The target is a YolD-like family protein from Clostridia, possibly a single domain of it. Its binding site is a largely polar surface of loops, with neighbouring helices and strands, that mixes acidic and basic side chains.

Target sequence: MSIQNRAKIFAPCATLKGYEKAIEAKQRIVVDKIELSEETKEFLDMQLNKINNLLLQKKHPIITVVYFQGDNKNIDEKGEYIQFTGMVAKLNVVSRIIQIVEKRIFFDDIYAITGEEIEL

Starting binder, a nanobody: EVQLVESGGGLVQAGESLRLSCAASGSTSNIRRMGWYRQPPGKQREGVAAIDKYDGAVYAESVKGRFAISKANAKNTVYLQMNSLRPEDTAVYYCKVRVGDSAYWGQGTQVTVSS

Here is the predicted structure of the unmutated complex.
Amino acid sequence: MSIQNRAKIFAPCATLKGYEKAIEAKQRIVVDKIELSEETKEFLDMQLNKINNLLLQKKHPIITVVYFQGDNKNIDEKGEYIQFTGMVAKLNVVSRIIQIVEKRIFFDDIYAITGEEIEL
Amino acid sequence: EVQLVESGGGLVQAGESLRLSCAASGSTSNIRRMGWYRQPPGKQREGVAAIDKYDGAVYAESVKGRFAISKANAKNTVYLQMNSLRPEDTAVYYCKVRVGDSAYWGQGTQVTVSS
């Protein structure tokens, strides 16, 4: 099963105003990256640390991640939020990348993480 | 926290050149992208050029061939070389730096190109 079959576009509430019109017209929705509060970043760091500890125990949790996927060629830094669910394969704290199945996601692009095994 | 200091703006005649600089200081260990934006009088802010940490550069169509973006990683500084300036390039120029997931903006430097 390809990674594309497990991913879907996520529309944060702040960008919902044009979303319904774009879906009806079958248009791609690109949005600005949302800056997270320090409290949210600290919460994500705790979740990532918990995932790392599970991996050190040879446990590979299934999680759902919402992350920003941007285009380096876009001067305005617009992109899409993608919701993806899968098993965590790897986590690298130095490169700041989490790999879920074959998808590699930078920590700095993560909007939210959920999963029963990482509930705090 | 990140502070940005822009310099190099001013008043020039059409056809002349200016070089803008923007130095980032503070918590700068994870700079992912640096760029220049401008706000012409009475218009919305628009992108001019950006450069990522792998030296991939992009430009607005209106400045391609005239402007060049570059950076000095050791100084956390981005530059905009502006050649063949036109009156329509008149604007407040802003530096933007993406550090981690957060964007930081400079306070702007005025560039005025007289005919």

All structures and binding outcomes here are computed, and none has been measured. Numbering is sequential along each chain, not by an antibody scheme. Every mutation is in the nanobody, and each variant is built on and compared with the reference, the best design up to that point.

## Variant 1: Asn30 and Arg33

Two CDR1 mutations, p.Asn30Arg and p.Arg33Val, come together. Asn30 hydrogen-bonds to target Asp108, while Arg33 bonds to the target backbone at Asn72, Asn74 and Ile75 and rests against Glu77. The modelled interface deteriorates sharply, leaving no reliable pose. Valine's side chain cannot make those hydrogen bonds, but either mutation could be responsible.

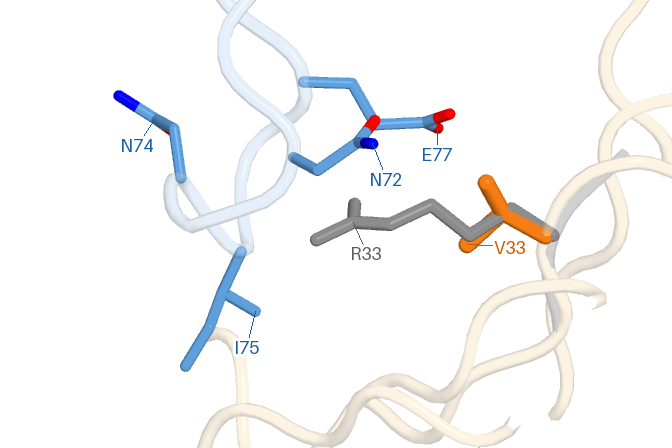
Mutation p.Arg33Val, laid onto the earlier pose near target Asn72, Asn74, Ile75 and Glu77, with the old side chain gray, the new one orange and target residues blue. Only one of the repeated predictions is pictured each time, with dashes for its possible hydrogen bonds; the discussion ignores those that don't recur across predictions.

## Variant 2: Gly100

In CDR3, p.Gly100Lys replaces a glycine that only grazes target Lys33 and Asp108. The result is a large deterioration of the modelled interface. The binder's placement becomes uncertain, so contacts offer no explanation.

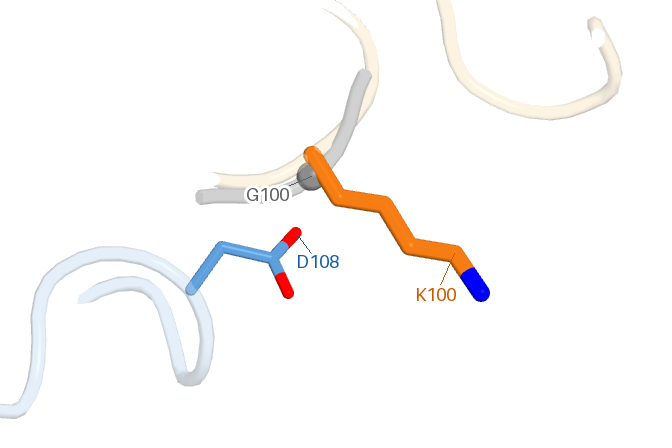
Mutation p.Gly100Lys beside target Asp108.

## Variant 3: Tyr59 and Gly100

Here p.Gly100Lys is paired with p.Tyr59Ile, at a CDR2 residue that brushes target Ile75. The modelled interface deteriorates, though less than with the lysine alone. No dependable pose emerges to account for the difference.

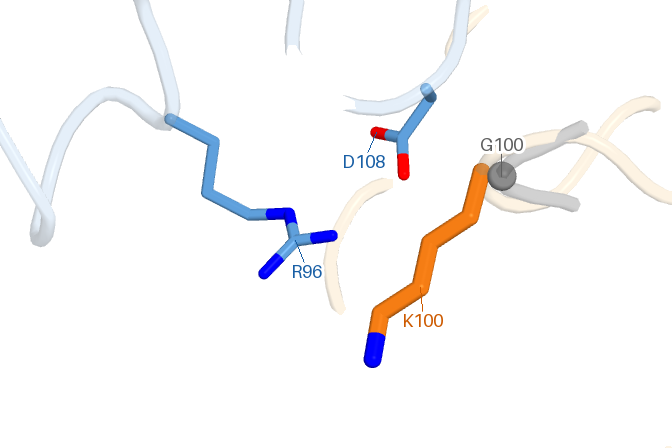
Mutation p.Gly100Lys with target Arg96 and Asp108.

## Variant 4: Arg98

CDR3 Arg98 forms a salt bridge with target Glu77, while lying near the like charge of target Lys33. With p.Arg98Ser, the modelled interface deteriorates severely and the pose is unresolved. Serine is short and neutral, and losing the bridge probably outweighs any relief from repulsion.

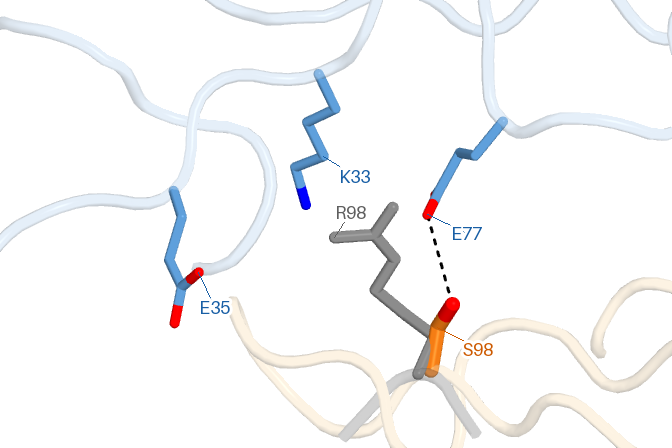
Mutation p.Arg98Ser among target Lys33, Glu35 and Glu77.

## Variant 5: Arg33 and Ala103

This variant combines p.Arg33Lys, at the residue bonded to the target's Asn72–Ile75 backbone, with p.Ala103Ile, at a CDR3 residue whose backbone bonds to target Glu35. The modelled interface deteriorates greatly, with no trustworthy pose. Lysine keeps the charge but lacks arginine's spread of hydrogen-bond donors, and isoleucine adds bulk; either might matter.

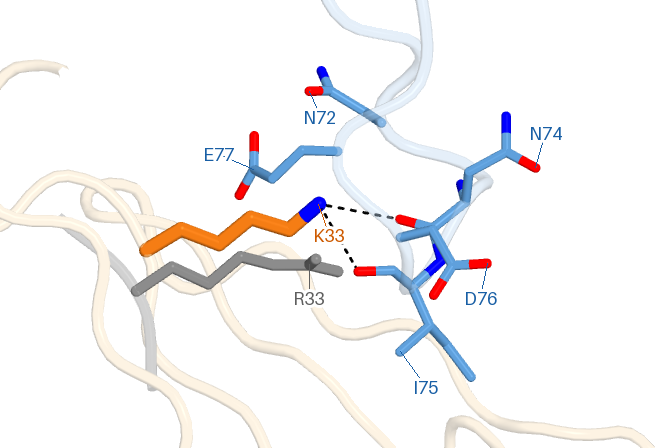
Mutation p.Arg33Lys facing target Asn72 and Asn74 through Glu77.

## Variant 6: Ala103

A lone mutation, p.Ala103Leu, enlarges the residue whose backbone meets target Glu35. The modelled interface deteriorates and the binder has no settled position. A backbone bond needs no particular side chain, so leucine may instead crowd this acidic edge of the site.

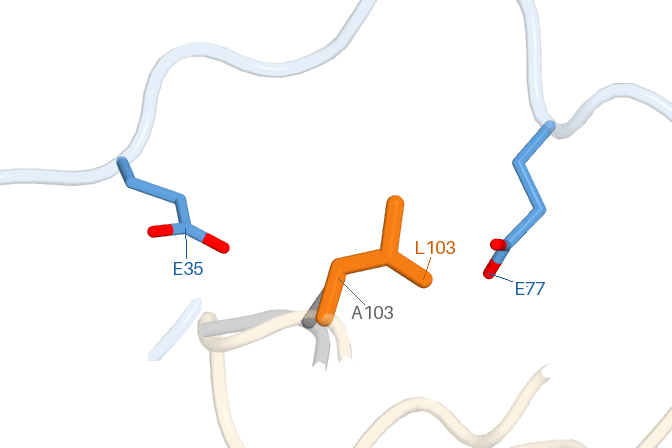
Mutation p.Ala103Leu near target Glu35 and Glu77.

## Variant 7: Asp52

The mutation p.Asp52Lys reverses a CDR2 charge that has only marginal contact with target Asn72. Again the modelled interface deteriorates. The pose is too uncertain to show why.

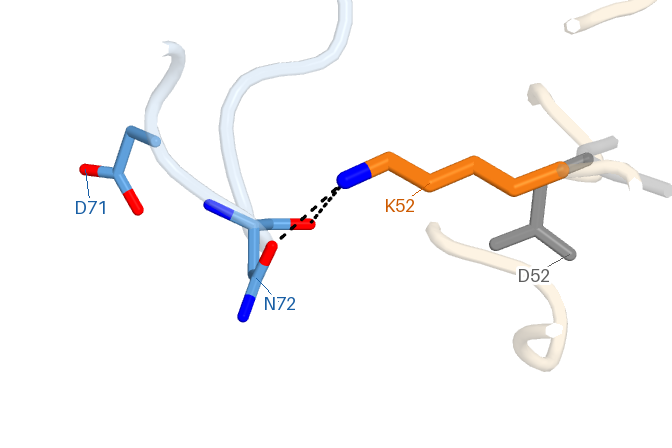
Mutation p.Asp52Lys near target Asp71 and Asn72.

## Variant 8: Arg32 and Gly100

Two hydrophobic residues enter through p.Arg32Ile and p.Gly100Met. CDR1 Arg32 sits near target Lys33, leans on Asp108 and forms a salt bridge with Asp109; Gly100 hardly reaches the target. Deterioration of the modelled interface is large, and no clear pose remains. Removing a positive charge from the acidic pair is a plausible cause, though methionine may contribute.

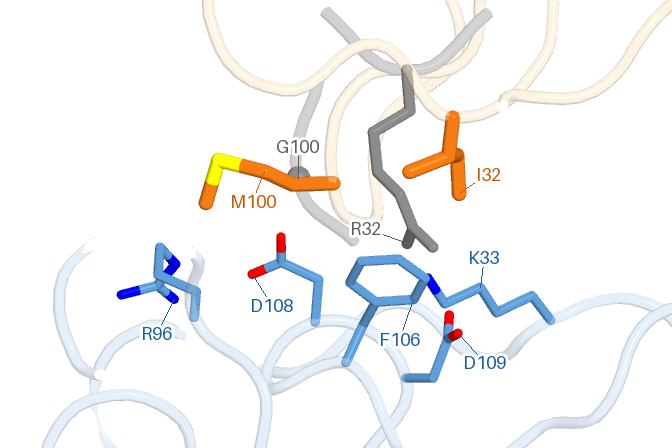
Mutations p.Arg32Ile and p.Gly100Met with target Lys33, Arg96, Phe106, Asp108 and Asp109.

## Variant 9: Arg33

With p.Arg33Gln, a neutral amide replaces the arginine that bonds to the target's Asn72–Ile75 backbone and lies against Glu77. The modelled interface deteriorates steeply, without a reliable pose. In this background, the loop seems to need arginine's reach or charge.

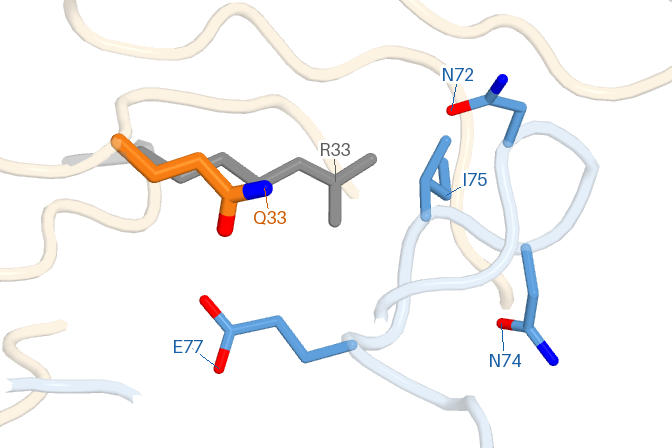
Mutation p.Arg33Gln facing target Asn72, Asn74, Ile75 and Glu77.

## Variant 10: Asp52 and Gly100

Now p.Asp52Lys and p.Gly100Lys are combined. The old residues make only glancing contacts, Asp52 with target Asn72 and Gly100 with target Lys33 and Asp108. The modelled interface improves greatly, and this variant becomes the reference, carrying both lysines forward.

Lys52 still only skims target Asn72, and Lys100 lies against target Arg96 despite their like charges. Binder Asp101 now sits near target Asp108, another like-charge pairing. Hydrogen bonds are lost from binder Asn30 to target Asp108, and from binder Arg33 and Asp101 to the target backbone at Asn72 and Leu36, respectively. These contacts do not explain the gain. Each lysine is unfavorable alone, so the benefit appears to belong to the pair.

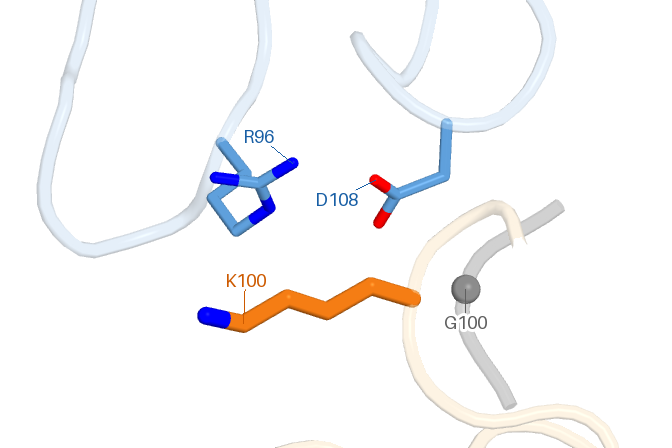
Mutation p.Gly100Lys with target Arg96 and Asp108.

## Variant 11: Asp55

In CDR2, p.Asp55Ala trims a side chain at the fringe of target Asn72. The modelled interface deteriorates heavily. Ala55 keeps no steady target contact, while binder Arg98 gains packing against target Glu77. Such small changes hardly explain the loss; the aspartate may help shape CDR2.

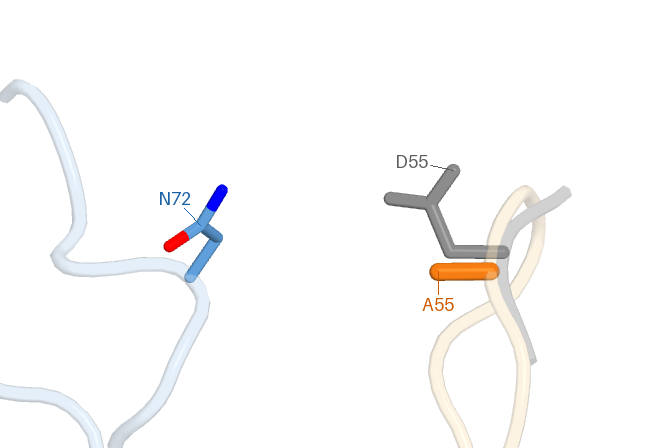
Mutation p.Asp55Ala beside target Asn72.

## Variant 12: Arg98

In the current reference, Arg98 forms salt bridges with both target Glu35 and Glu77. Under p.Arg98Thr, the modelled interface deteriorates by a wide margin and the pose becomes uncertain. Like serine, threonine probably lacks the length and charge to span the glutamates.

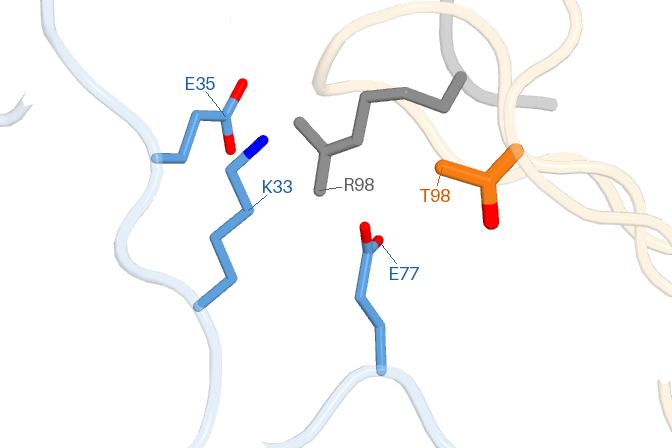
Mutation p.Arg98Thr among target Lys33, Glu35 and Glu77.

## Variant 13: Arg32 and Asp101

The mutations are p.Arg32Tyr and p.Asp101Lys. Arg32 forms a salt bridge with target Asp109, and CDR3 Asp101 forms one with target Lys41 while pressing against Asp108. The modelled interface deteriorates.

Tyr32 lies against target Phe106, Asp108 and Asp109, hydrogen-bonding to the last. Lys101 touches target Lys41 and bonds to the backbone of Phe107 and Ile110. Elsewhere, binder Asn30 meets target Arg96, binder Tyr54 meets target Phe106, and binder Arg33 gains a salt bridge with target Glu77. These additions apparently fail to offset the lost charge pairings, though the two mutations cannot be judged separately.

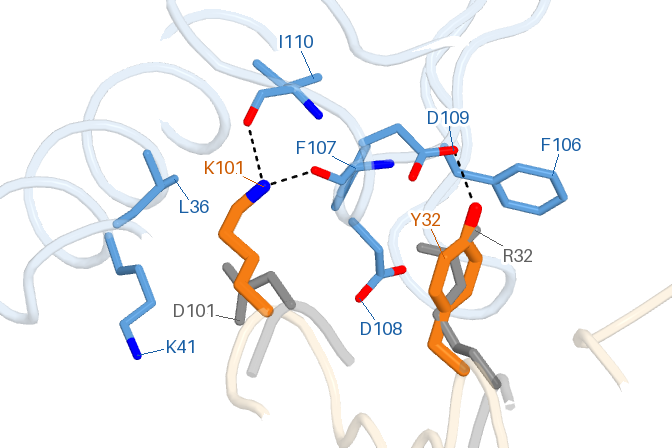
Mutations p.Asp101Lys and p.Arg32Tyr with target Leu36, Lys41 and Phe106 through Ile110.

## Variant 14: Arg33 and Ala103

Here p.Arg33Lys accompanies p.Ala103Val. Arg33 now bonds to the target backbone at Asn74 and Ile75, and Ala103 just reaches target Glu35. A large deterioration of the modelled interface follows, with no credible pose. As in variant 5, the lysine and the bulkier residue at 103 are both suspects.

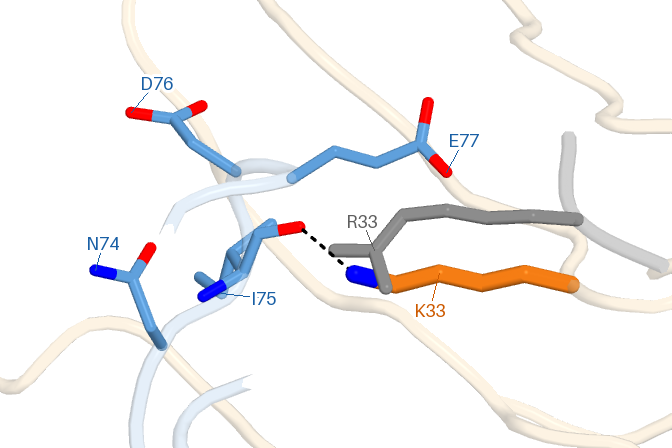
Mutation p.Arg33Lys facing target Asn74, Ile75, Asp76 and Glu77.

## Variant 15: Arg32 and Lys100

The mutation p.Arg32Gln neutralizes the partner of target Asp109, and p.Lys100Gly removes the side chain resting on target Arg96. The modelled interface deteriorates sharply and the pose is undefined. Losing the salt bridge or splitting the lysine pair could each account for this.

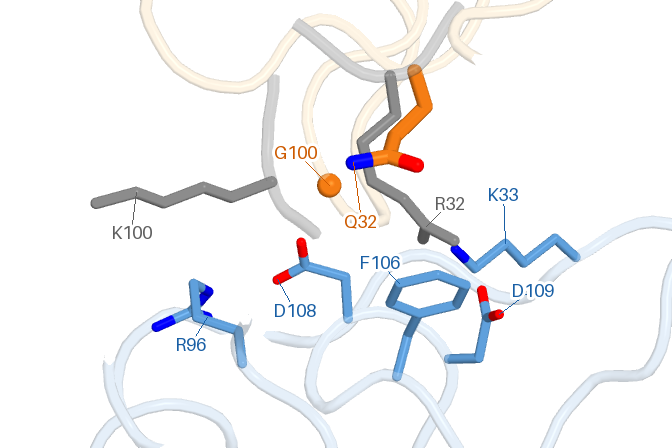
Mutations p.Arg32Gln and p.Lys100Gly with target Lys33, Arg96, Phe106, Asp108 and Asp109.

## Variant 16: Asp101

Asp101 sits between attraction to target Lys41 and repulsion from target Asp108. With p.Asp101Ala, the modelled interface improves, and this variant becomes the reference. Ala101 keeps the packing against Asp108 but gives up the salt bridge. Removing an acid from beside another acid seems worth that price.

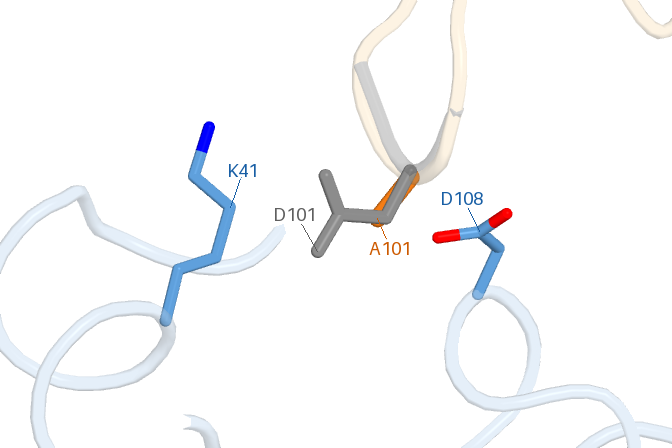
Mutation p.Asp101Ala with target Lys41 and Asp108.

## Variant 17: Arg98 and Ser102

Both p.Arg98Lys and p.Ser102Gln fall in CDR3, where Arg98 pairs with target Glu35 and Glu77 and Ser102 hydrogen-bonds to target Lys41. The modelled interface deteriorates severely, leaving the binder's position in doubt. Either mutation could disturb these polar contacts.

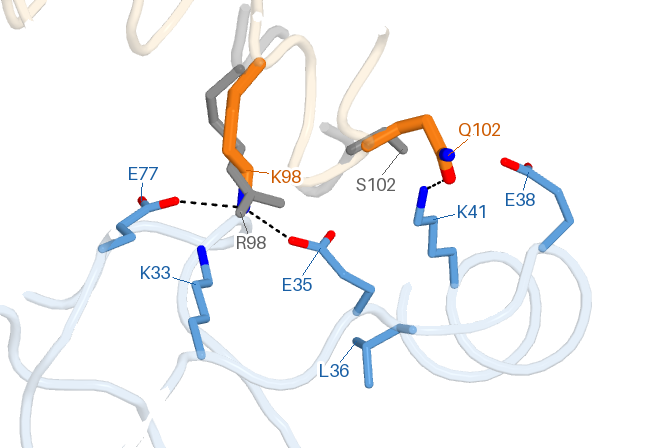
Mutations p.Arg98Lys and p.Ser102Gln with target Lys33, Glu35, Leu36, Glu38, Lys41 and Glu77.

## Variant 18: Arg98

On its own, p.Arg98Lys keeps a positive charge at the position linking target Glu35 and Glu77. The modelled interface deteriorates greatly, again without a dependable pose, so this mutation could suffice to explain variant 17. Arginine's broad guanidinium group probably engages the glutamates in a way that lysine's single amine cannot.

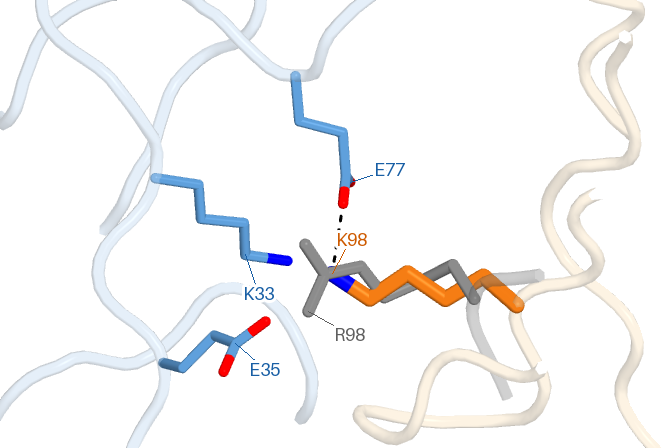
Mutation p.Arg98Lys among target Lys33, Glu35 and Glu77.

## Variant 19: Arg33 and Tyr59

This variant joins p.Arg33Gln to p.Tyr59Ile. Arg33 bonds to the target backbone at Asn74 and Ile75 and rests on Glu77, while Tyr59 brushes target Ile75. The modelled interface improves, and both mutations enter the reference.

Gln33 keeps the Ile75 bond and the Glu77 packing, and Ile59 remains peripheral. Binder Lys52 trades a hydrogen bond to target Asn72 for bonds to the backbone of Asp71, Asn72 and Asn74, while binder Ala50 loses contact with target Ile75. Lys52 may be taking over the arginine's role, which would explain why glutamine fares poorly in variant 9, where Lys52 is absent. Neither mutation is isolated in this background.

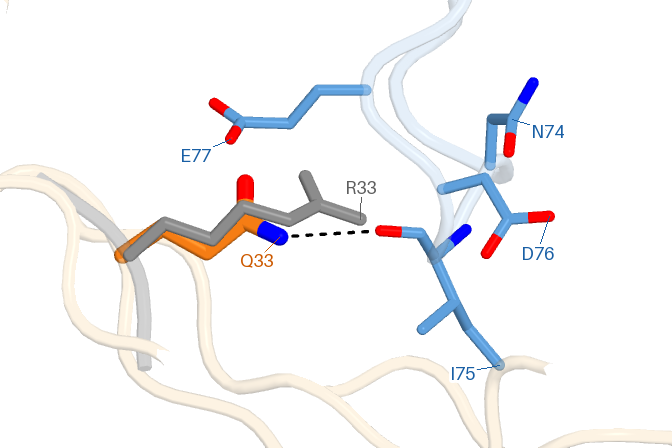
Mutation p.Arg33Gln facing target Asn74, Ile75, Asp76 and Glu77.

## The resulting design

Variant 19 is the best overall, carrying p.Arg33Gln, p.Asp52Lys, p.Tyr59Ile, p.Gly100Lys and p.Asp101Ala. Its modelled interface is confidently predicted and greatly improved over the start.

Final sequence: EVQLVESGGGLVQAGESLRLSCAASGSTSNIRQMGWYRQPPGKQREGVAAIKKYDGAVIAESVKGRFAISKANAKNTVYLQMNSLRPEDTAVYYCKVRVKASAYWGQGTQVTVSS

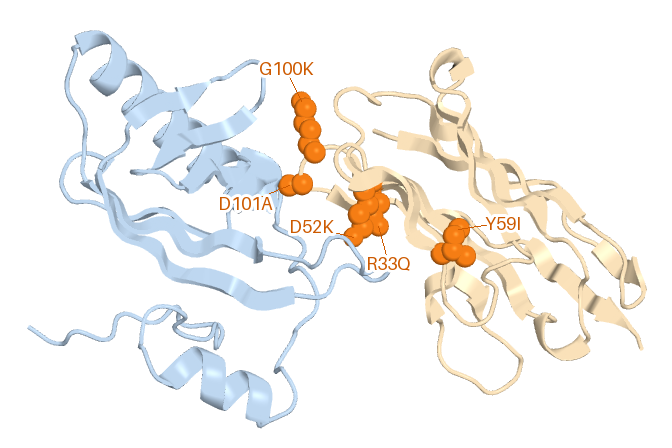
The final complex, with the target pale blue, the binder pale orange and side chains that differ from the start as orange spheres.

## What the target wants

The predictions favor positive side chains facing the target's acids. Binder Arg98 is the clearest case, bridging target Glu35 and Glu77, with binder Lys96 also pairing with Glu77. Binder Arg32 suits target Asp109, although it is never mutated alone.

The target's Asp71–Ile75 loop offers its backbone to hydrogen-bond donors, supplied by binder Lys52, Gln33 and framework Tyr37, while binder Val58 covers target Lys73 and Ile75. The predictions favor Lys52 and Lys100 as a pair, and Gln33 only in the later background with Ile59. They also favor keeping Asp55 and having small alanines at binder positions 101 and 103.

On this computed evidence, avoid replacing binder Arg98, even with lysine, enlarging Ala103, or returning an acid to position 101 beside target Asp108. Avoid also discarding a mutation after a single background, since several here are favored only in combination.